Reshaping a minibinder against carbon monoxide dehydrogenase

The starting design was a helical minibinder of 73 residues, modelled with its second and third helices lying against a Planctomycetia carbon monoxide dehydrogenase, or possibly a single domain of it. Every structure and outcome described here was computed, and none was measured in an experiment.

Target sequence: MAFMVRFEGEKDFPQAPAELWAKLSDARFLVQCFPNVESVSEAQADYVRMVLRPGFSFARGTLEATLRIVDAVPPLSARYVIANKGIGSSADVEATIALAAQDGGTRVRWTAEVKALGGLLKMVPSGLIRGAAQKVVNDTWNAVEAKVNASSVKS

Starting design: SRRERLRREIEEVLEEVLELFRERGDEERAEAIALIIEIFREGMDAGEFTEEELDELEYFLAKLRGIRAKLRQ

In silico complex, binder last:
């Protein structure tokens, strides 16, 4: 049985659910949280197309990436469909969030799953994908927290 | 340890495969291997591996050695 790469967790924010939802449900806000964005060719509330340069790659190739927000139930839950392609490879990721009020702030229950890998990435063992993806998930949440806090109405 | 041996051996073969693709002018595959090297290093740095995951790394190593052998023909 192949091992599926899936993450889940909870994240607490001091912002109220409506304020947090306004940011997390806006793909234009989310694109600001991605590292190494070289360009954005489309940016709408529910969809972004962008070009990324991967981390410390010694290759000069780029990835074309899209993020689409689907199945949104404002202000409670959403699903994110993320596709990456380029550098002889591809990756499809799906993520979800569910917001709940928590002591004046918000608790976000979230999931992220690597749905498919293409090209040479298909040969990479799931344990390595899991380890690398764990870092991406952690870095992404850190960036989201920083942007949410920086854009808070209090500041 | 088994983990440290696999890290060393897999990284070595990956670097050799990268060089072989570059020598052949296959830039797309060379760039993909470079990305895989980054994923490998992050994955190996990220934490512990179960015995099943270490077995998967053994299989990965075998596949990489097969690719290397094919490229050396």
């Amino acid at each position: 049985m192949a091992f599926m790469v899936r993450f889940e967790g909870e994240k607490d924010f001091p912002q109220a659910p409506a304020e947090l939802w306004a940011k997390l449900s806006d793909a234009r806000f989310l694109v600001q949280c991605f590292p190494n964005v070289e360009s954005v060719s489309e940016a709408q509330a529910d969809y972004v197309r962008m070009v990324l340069r991967p981390g410390f790659s010694f290759a000069r190739g780029t990835l074309e990436a899209t993020l689409r927000i689907v199945d949104a139930v404002p202000p409670l839950s959403a699903r994110y469909v993320i596709a990456n392609k380029g550098i002889g490879s591809s990756a499809d990721v799906e993520a979800t969030i569910a917001l709940a009020a928590q002591d004046g702030g918000t608790r976000v229950r979230w999931t992220a799953e690597v749905k498919a890998l293409g090209g040479l990435l298909k040969m990479v063992p799931s344990g390595l994908i899991r380890g690398a993806a764990q870092k991406v998930v952690n870095d992404t949440w850190n960036a989201v927290e920083a942007k949410v806090n920086a854009s808070s109405v209090k500041s | 340890s088994r983990r440290e041996r696999l890290r060393r051996e897999i990284e070595e073969v990956l670097e050799e495969v990268l060089e072989l693709f570059r020598e052949r002018g296959d830039e797309e595959r060379a760039e993909a291997i470079a990305l895989i090297i980054e994923i490998f290093r992050e994955g190996m740095d990220a934490g512990e591996f179960t015995e099943e995951e270490l077995d998967e790394l053994e299989y990965f190593l075998a596949k990489l050695r097969g690719i290397r052998a094919k490229l050396r023909q």

The binder's second helix supplied most of the interface. Its Ala32, Ile33 and Ile36 gathered around target Leu120, its Glu38 rested on target Phe56, and its Ile39 and Glu42 met target Ala132. From the third helix, Phe60 covered target Met123, Pro125 and Leu128. Each candidate was made by mutating the best binder so far, called the parent, and was compared with it.

The first candidate changed isoleucine 39 to aspartate and was predicted to bind far less tightly than the parent. Ile39 had rested against target Ala132, whereas the variant could not be placed on the target with confidence. A likely reason is the cost of stripping water from a charged carboxylate at a nonpolar spot. The starting design remained the parent.

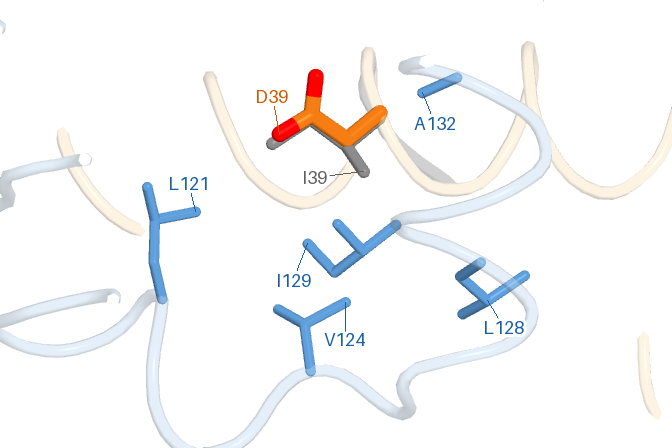
Isoleucine 39 to aspartate, overlaid on the parent's pose, with the old side chain gray, the new one orange and target Leu121, Val124, Leu128, Ile129 and Ala132 blue. Each close-up shows one of several predicted models, with close polar atoms joined by dashes; a bond that most other predictions lack is treated as absent in the text.

When alanine 46 went to phenylalanine and leucine 57 to isoleucine, predicted recognition of the target improved. At the end of the second helix, Phe46 kept alanine's contact with target Gly131 and also reached Lys135, whose long aliphatic stem can suit an aromatic ring. In the third helix, Ile57 added target Pro125 to the existing contact with Leu128. Either gain in packing could have helped, and both mutations were carried forward.

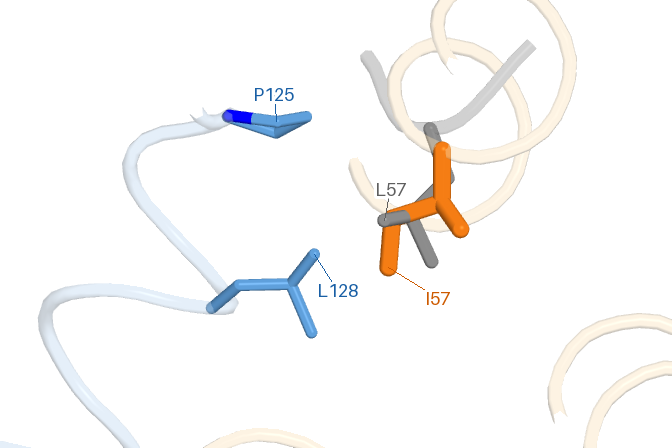
Leucine 57 to isoleucine, beside target Pro125 and Leu128.

In silico, phenylalanine 46 to leucine together with leucine 64 to lysine lowered affinity sharply. Leu46 touched target Gln134 and Lys135 instead of Gly131 and Lys135. Leu64, in the third helix, had only grazed target Met123, and the lysine found no lasting partner. Binder Ile36 and Phe60 also lost hydrophobic contacts, suggesting a disturbance beyond the mutated sites. Neither mutation was kept.

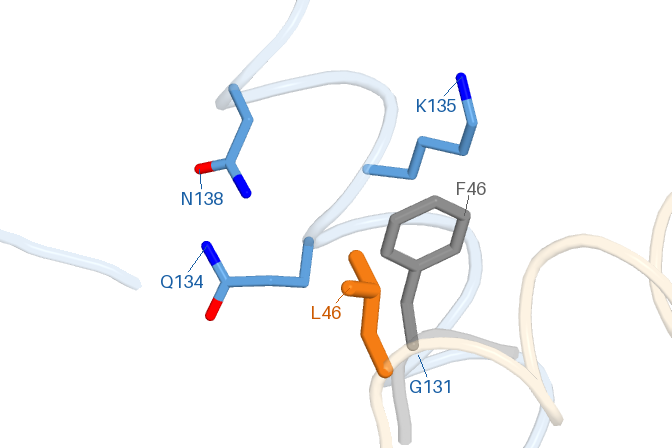
Phenylalanine 46 to leucine, near target Gly131, Gln134, Lys135 and Asn138.

For alanine 32 to valine with glutamate 38 to tyrosine, both in the second helix, computed binding was about steady. Val32 sat on target Leu120 as alanine had. Tyr38 stayed against target Phe56 but gave up glutamate's hydrogen bonds to the backbone of Ser57 and Phe58, while binder Glu42 gained a salt bridge to target Lys135. These changes may have offset one another, and the parent was retained.

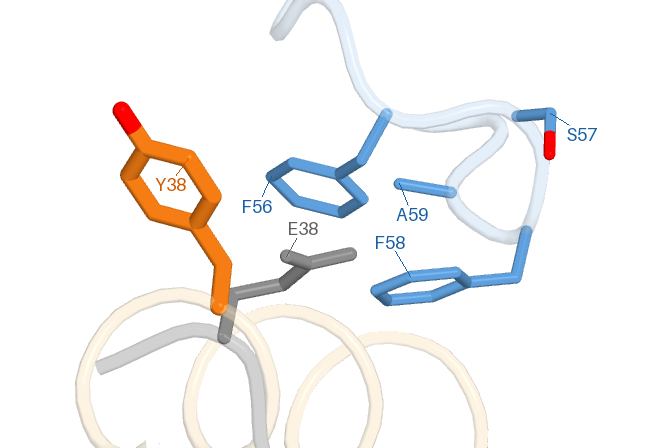
Glutamate 38 to tyrosine, alongside target Phe56, Ser57, Phe58 and Ala59.

With glycine 43 changed to lysine, the binder was predicted to hold the target less firmly. This second-helix glycine had lain just within reach of target Leu128, Gly131 and Ala132. Lysine leaned on Leu128, but binder Ile36, Ile39 and Glu42 each lost a contact. A long side chain here probably hindered the close approach of the binder and target helices. Glycine stayed.

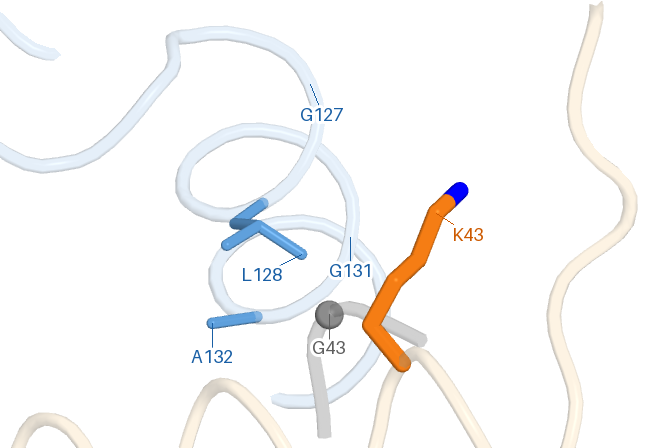
Glycine 43 to lysine, facing target Gly127, Leu128, Gly131 and Ala132.

The candidate that changed glutamate 42 to aspartate bound more tightly than the parent in the model. Both residues lay against target Ala132 and Lys135, so the contacts did not explain the gain. Aspartate carries the same charge on a shorter, less flexible side chain, which may have been easier to settle beside the lysine. This candidate became the parent.

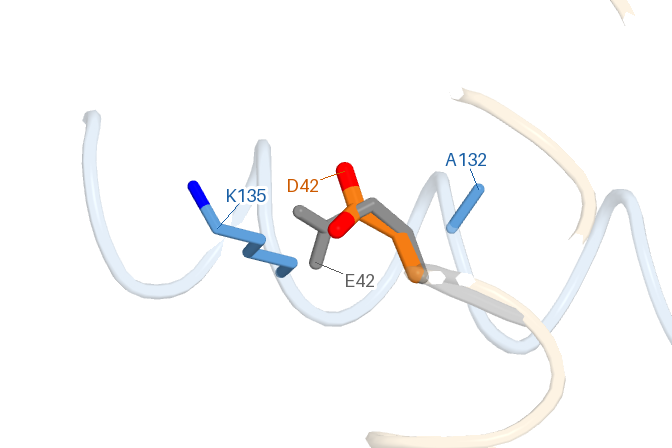
Glutamate 42 to aspartate, next to target Ala132 and Lys135.

Once glutamate 38 was changed to arginine and phenylalanine 40 to asparagine, modelled recognition improved. Arg38 remained on target Phe56 without glutamate's hydrogen bonds to the backbone, and Asn40 only brushed target Leu128, where the ring had packed. These local losses did not account for the result. Elsewhere, binder Arg22 met target Arg60 and binder Glu28 met target Ile87 and Gly88, so the binder may have settled differently against the loops. Both mutations passed into the new parent.

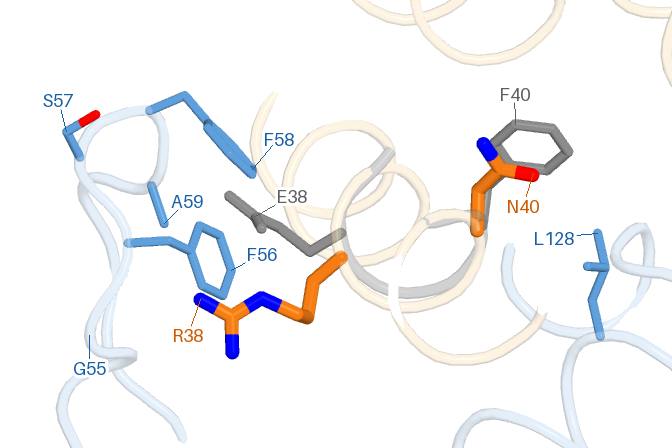
Glutamate 38 to arginine and phenylalanine 40 to asparagine, with target Phe56, Ser57, Phe58 and Leu128.

In silico, glutamate 31 to aspartate plus isoleucine 33 to tryptophan left affinity about where it was. Early in the second helix, Asp31 preserved the hydrogen bonds to the backbone of target Arg60 and Gly61, suggesting that either acid could serve that loop. Trp33 stayed on target Leu120 and reached Met123, but binder Glu28 and Arg29 lost contacts. The parent was unchanged.

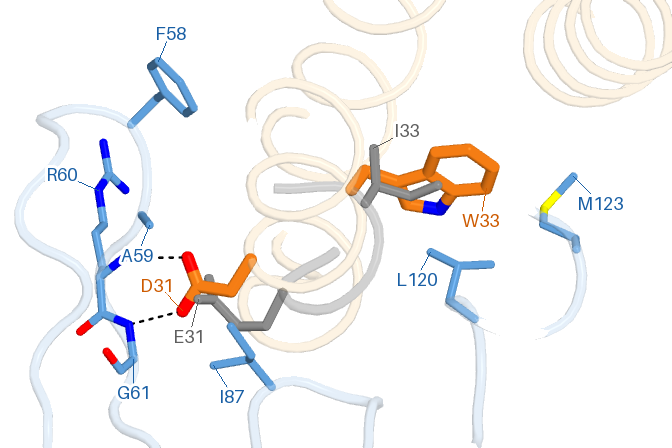
Glutamate 31 to aspartate and isoleucine 33 to tryptophan, with target Arg60, Gly61, Ile87, Leu120 and Met123.

For glutamate 53 to asparagine with phenylalanine 60 to arginine, both in the third helix, predicted binding was much lower. Glu53 had formed a salt bridge with target Arg130, which neutral asparagine could not replace. Arg60 made a hydrogen bond to the backbone of target Met123 but no longer covered Val124 or Leu128. Losing the charge pair, the nonpolar packing or both could have been responsible, and the candidate was dropped.

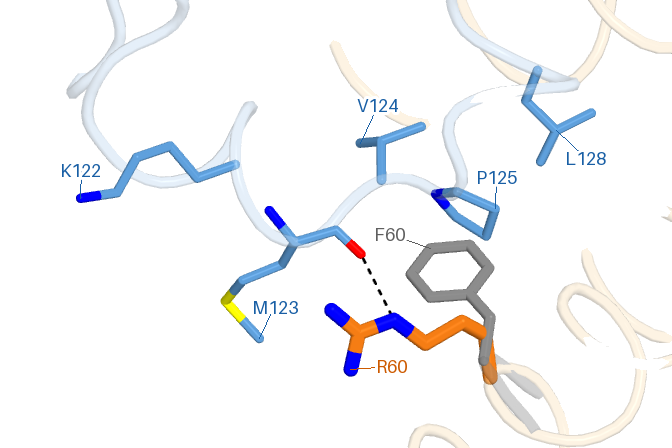
Phenylalanine 60 to arginine, among target Met123, Val124, Pro125 and Leu128.

With aspartate 42 returned to glutamate and phenylalanine 46 to alanine, the modelled binder held the target less firmly. Position 42 kept its partners, while Ala46 touched target Gly131 in place of Lys135, and binder Glu48 lost its backbone hydrogen bond to target Arg130. Since glutamate had already compared poorly with aspartate, the decline could not be pinned on the missing ring. Asp42 and Phe46 stayed.

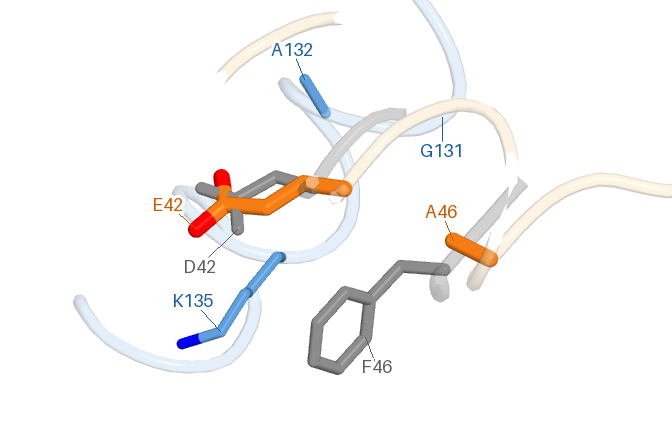
Aspartate 42 to glutamate and phenylalanine 46 to alanine, opposite target Gly131, Ala132 and Lys135.

The candidate combining isoleucine 36 to leucine with glycine 43 to tyrosine was predicted to bind far less tightly. Leu36 kept target Leu120 but lost Val124, a reminder that side chains of equal size can fit differently. Tyr43 pressed on target Ala132 and Lys135 and, like lysine before it, may have crowded the helices, although its share of the loss was not isolated. Both mutations were discarded.

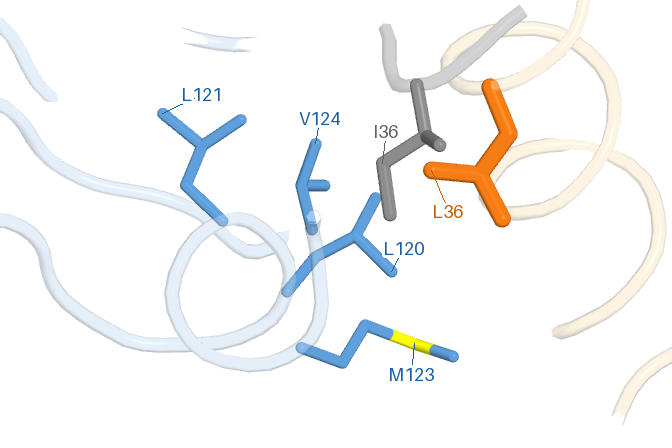
Isoleucine 36 to leucine, beside target Leu120, Leu121, Met123 and Val124.

When aspartate 42 went to glutamate and glycine 47 to tyrosine, predicted recognition deteriorated. In the loop after the second helix, Gly47 had scarcely met target Gly131. Tyrosine packed there and formed a hydrogen bond to target Arg130, but binder Glu48 lost its own backbone bond to that arginine. Glu42 kept the same contacts as aspartate, yet that reversion might alone have caused the decline. The parent stood.

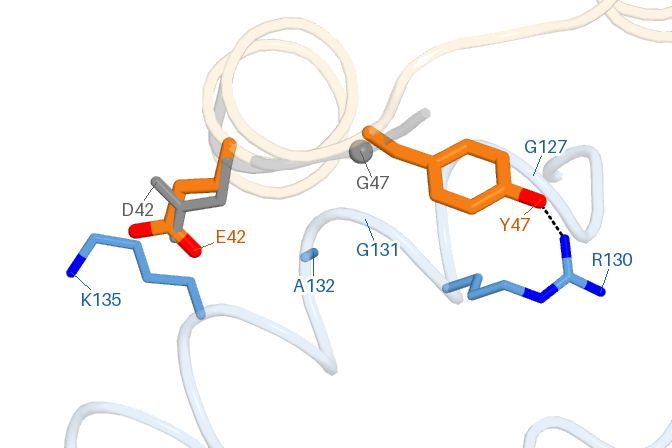
Aspartate 42 to glutamate and glycine 47 to tyrosine, near target Arg130, Gly131, Ala132 and Lys135.

In silico, arginine 22 to tyrosine with phenylalanine 46 to tyrosine made little difference to affinity. In the first helix, Arg22 had donated a hydrogen bond to the backbone of target Phe58 while sitting close to the like-charged Arg60. Tyr22 removed both the bond and the possible repulsion, perhaps an even trade. Tyr46 lay on target Lys135 just as phenylalanine had. Neither mutation was adopted.

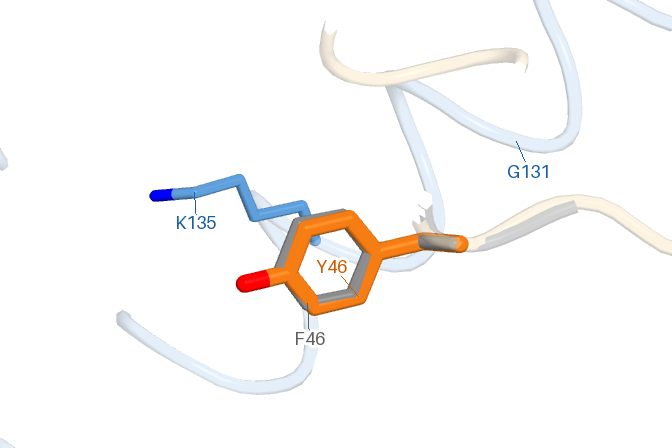
Phenylalanine 46 to tyrosine, with target Gly131 and Lys135.

For glutamate 28 to aspartate with phenylalanine 60 to asparagine, computed binding was lower. The shorter Asp28, near the start of the second helix, fell away from target Ile87 and Gly88. Asn60 made a hydrogen bond to the backbone of target Met123 but packed only against Pro125. As with arginine, a polar bond seemed a poor substitute for the ring's broad coverage, though neither replacement was tested alone. The candidate was set aside.

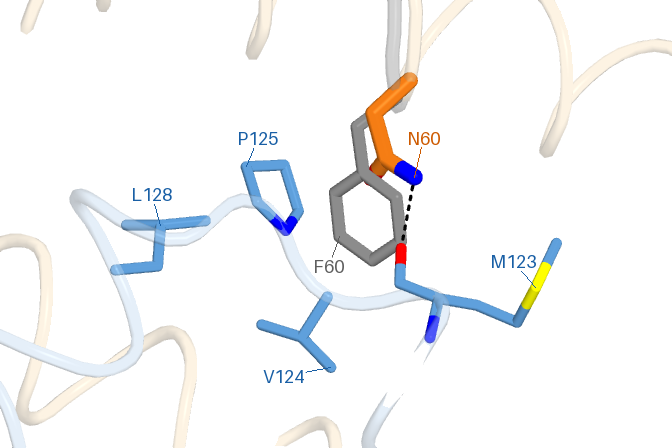
Phenylalanine 60 to asparagine, among target Met123, Val124, Pro125 and Leu128.

With phenylalanine 46 changed to aspartate, the binder was expected to hold the target less firmly. An acid might seem a natural partner for target Lys135, but Asp46 made only glancing contact with it and with Gly131. This single mutation suggested that packing against the lysine was worth more here than an opposite charge nearby. Phe46 was retained.

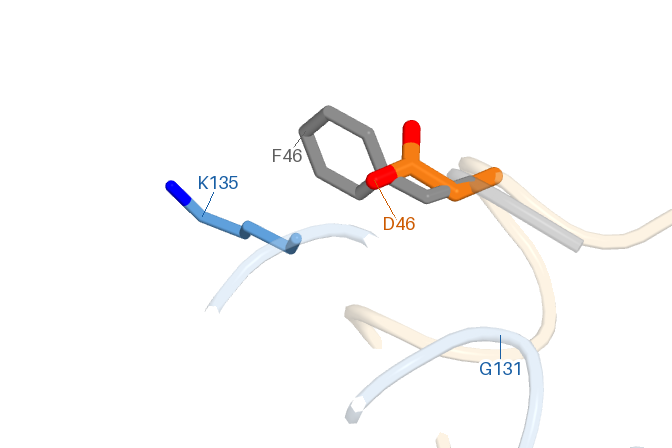
Phenylalanine 46 to aspartate, with target Gly131 and Lys135.

The candidate carrying asparagine 40 to threonine and aspartate 42 to asparagine was predicted to bind less tightly than the parent. Position 40 still only skimmed target Leu128, and position 42 still met target Ala132 and Lys135. Removing the negative charge beside that lysine was a plausible cause, though binder Ile39 also shifted from target Leu128 to Leu121, and threonine may have contributed. Neither mutation was kept.

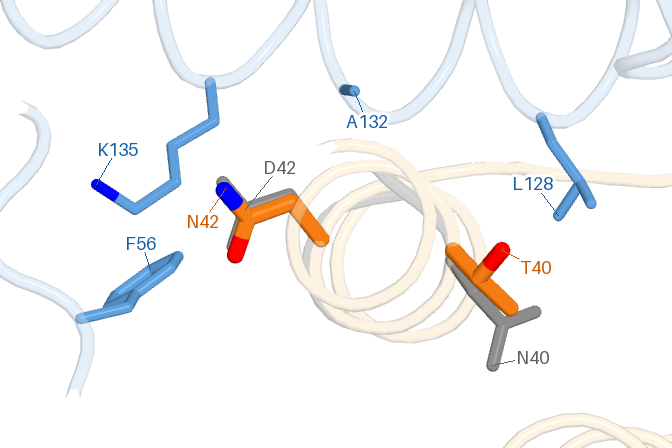
Aspartate 42 to asparagine and asparagine 40 to threonine, with target Phe56, Leu128, Ala132 and Lys135.

The best design overall carried glutamate 38 to arginine, phenylalanine 40 to asparagine, glutamate 42 to aspartate, alanine 46 to phenylalanine and leucine 57 to isoleucine. It was predicted to bind far better than the starting design, and its interface was modelled with confidence.

Final design: SRRERLRREIEEVLEEVLELFRERGDEERAEAIALIIRINRDGMDFGEFTEEELDEIEYFLAKLRGIRAKLRQ

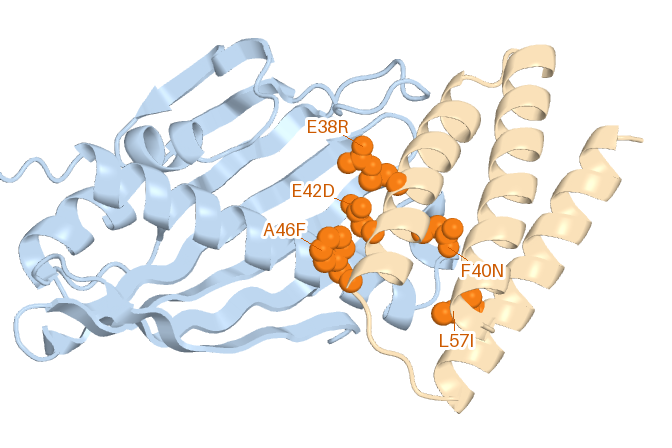
The whole final complex, with the target pale blue, the binder pale orange and the side chains that differ from the start as orange spheres.

Taken together, the predictions favored a binder that laid nonpolar side chains over the target surface from Leu120 to Ala132. Binder Ile39 had the most direct support, while the case for Ile36, Ile57 and aromatic Phe60 rested on contacts and paired mutations. Beside target Lys135, they favored a short acid at binder position 42 and an aromatic ring at 46, with glycine at 43 leaving room between the helices. Around this center, an acid at binder position 31 bonded to the backbone of target Arg60 and Gly61, and binder Glu53 paired with target Arg130.

Binder positions 22, 32, 33, 38 and 40 appeared more tolerant, each accepting a different side chain in at least one pairing. The predictions argued against aspartate at 39 or 46, bulk at 43 and the longer glutamate at 42. Less certainly, they also disfavored a neutral residue at 42 and a polar or charged one at 60, even where it offered the target a new hydrogen bond.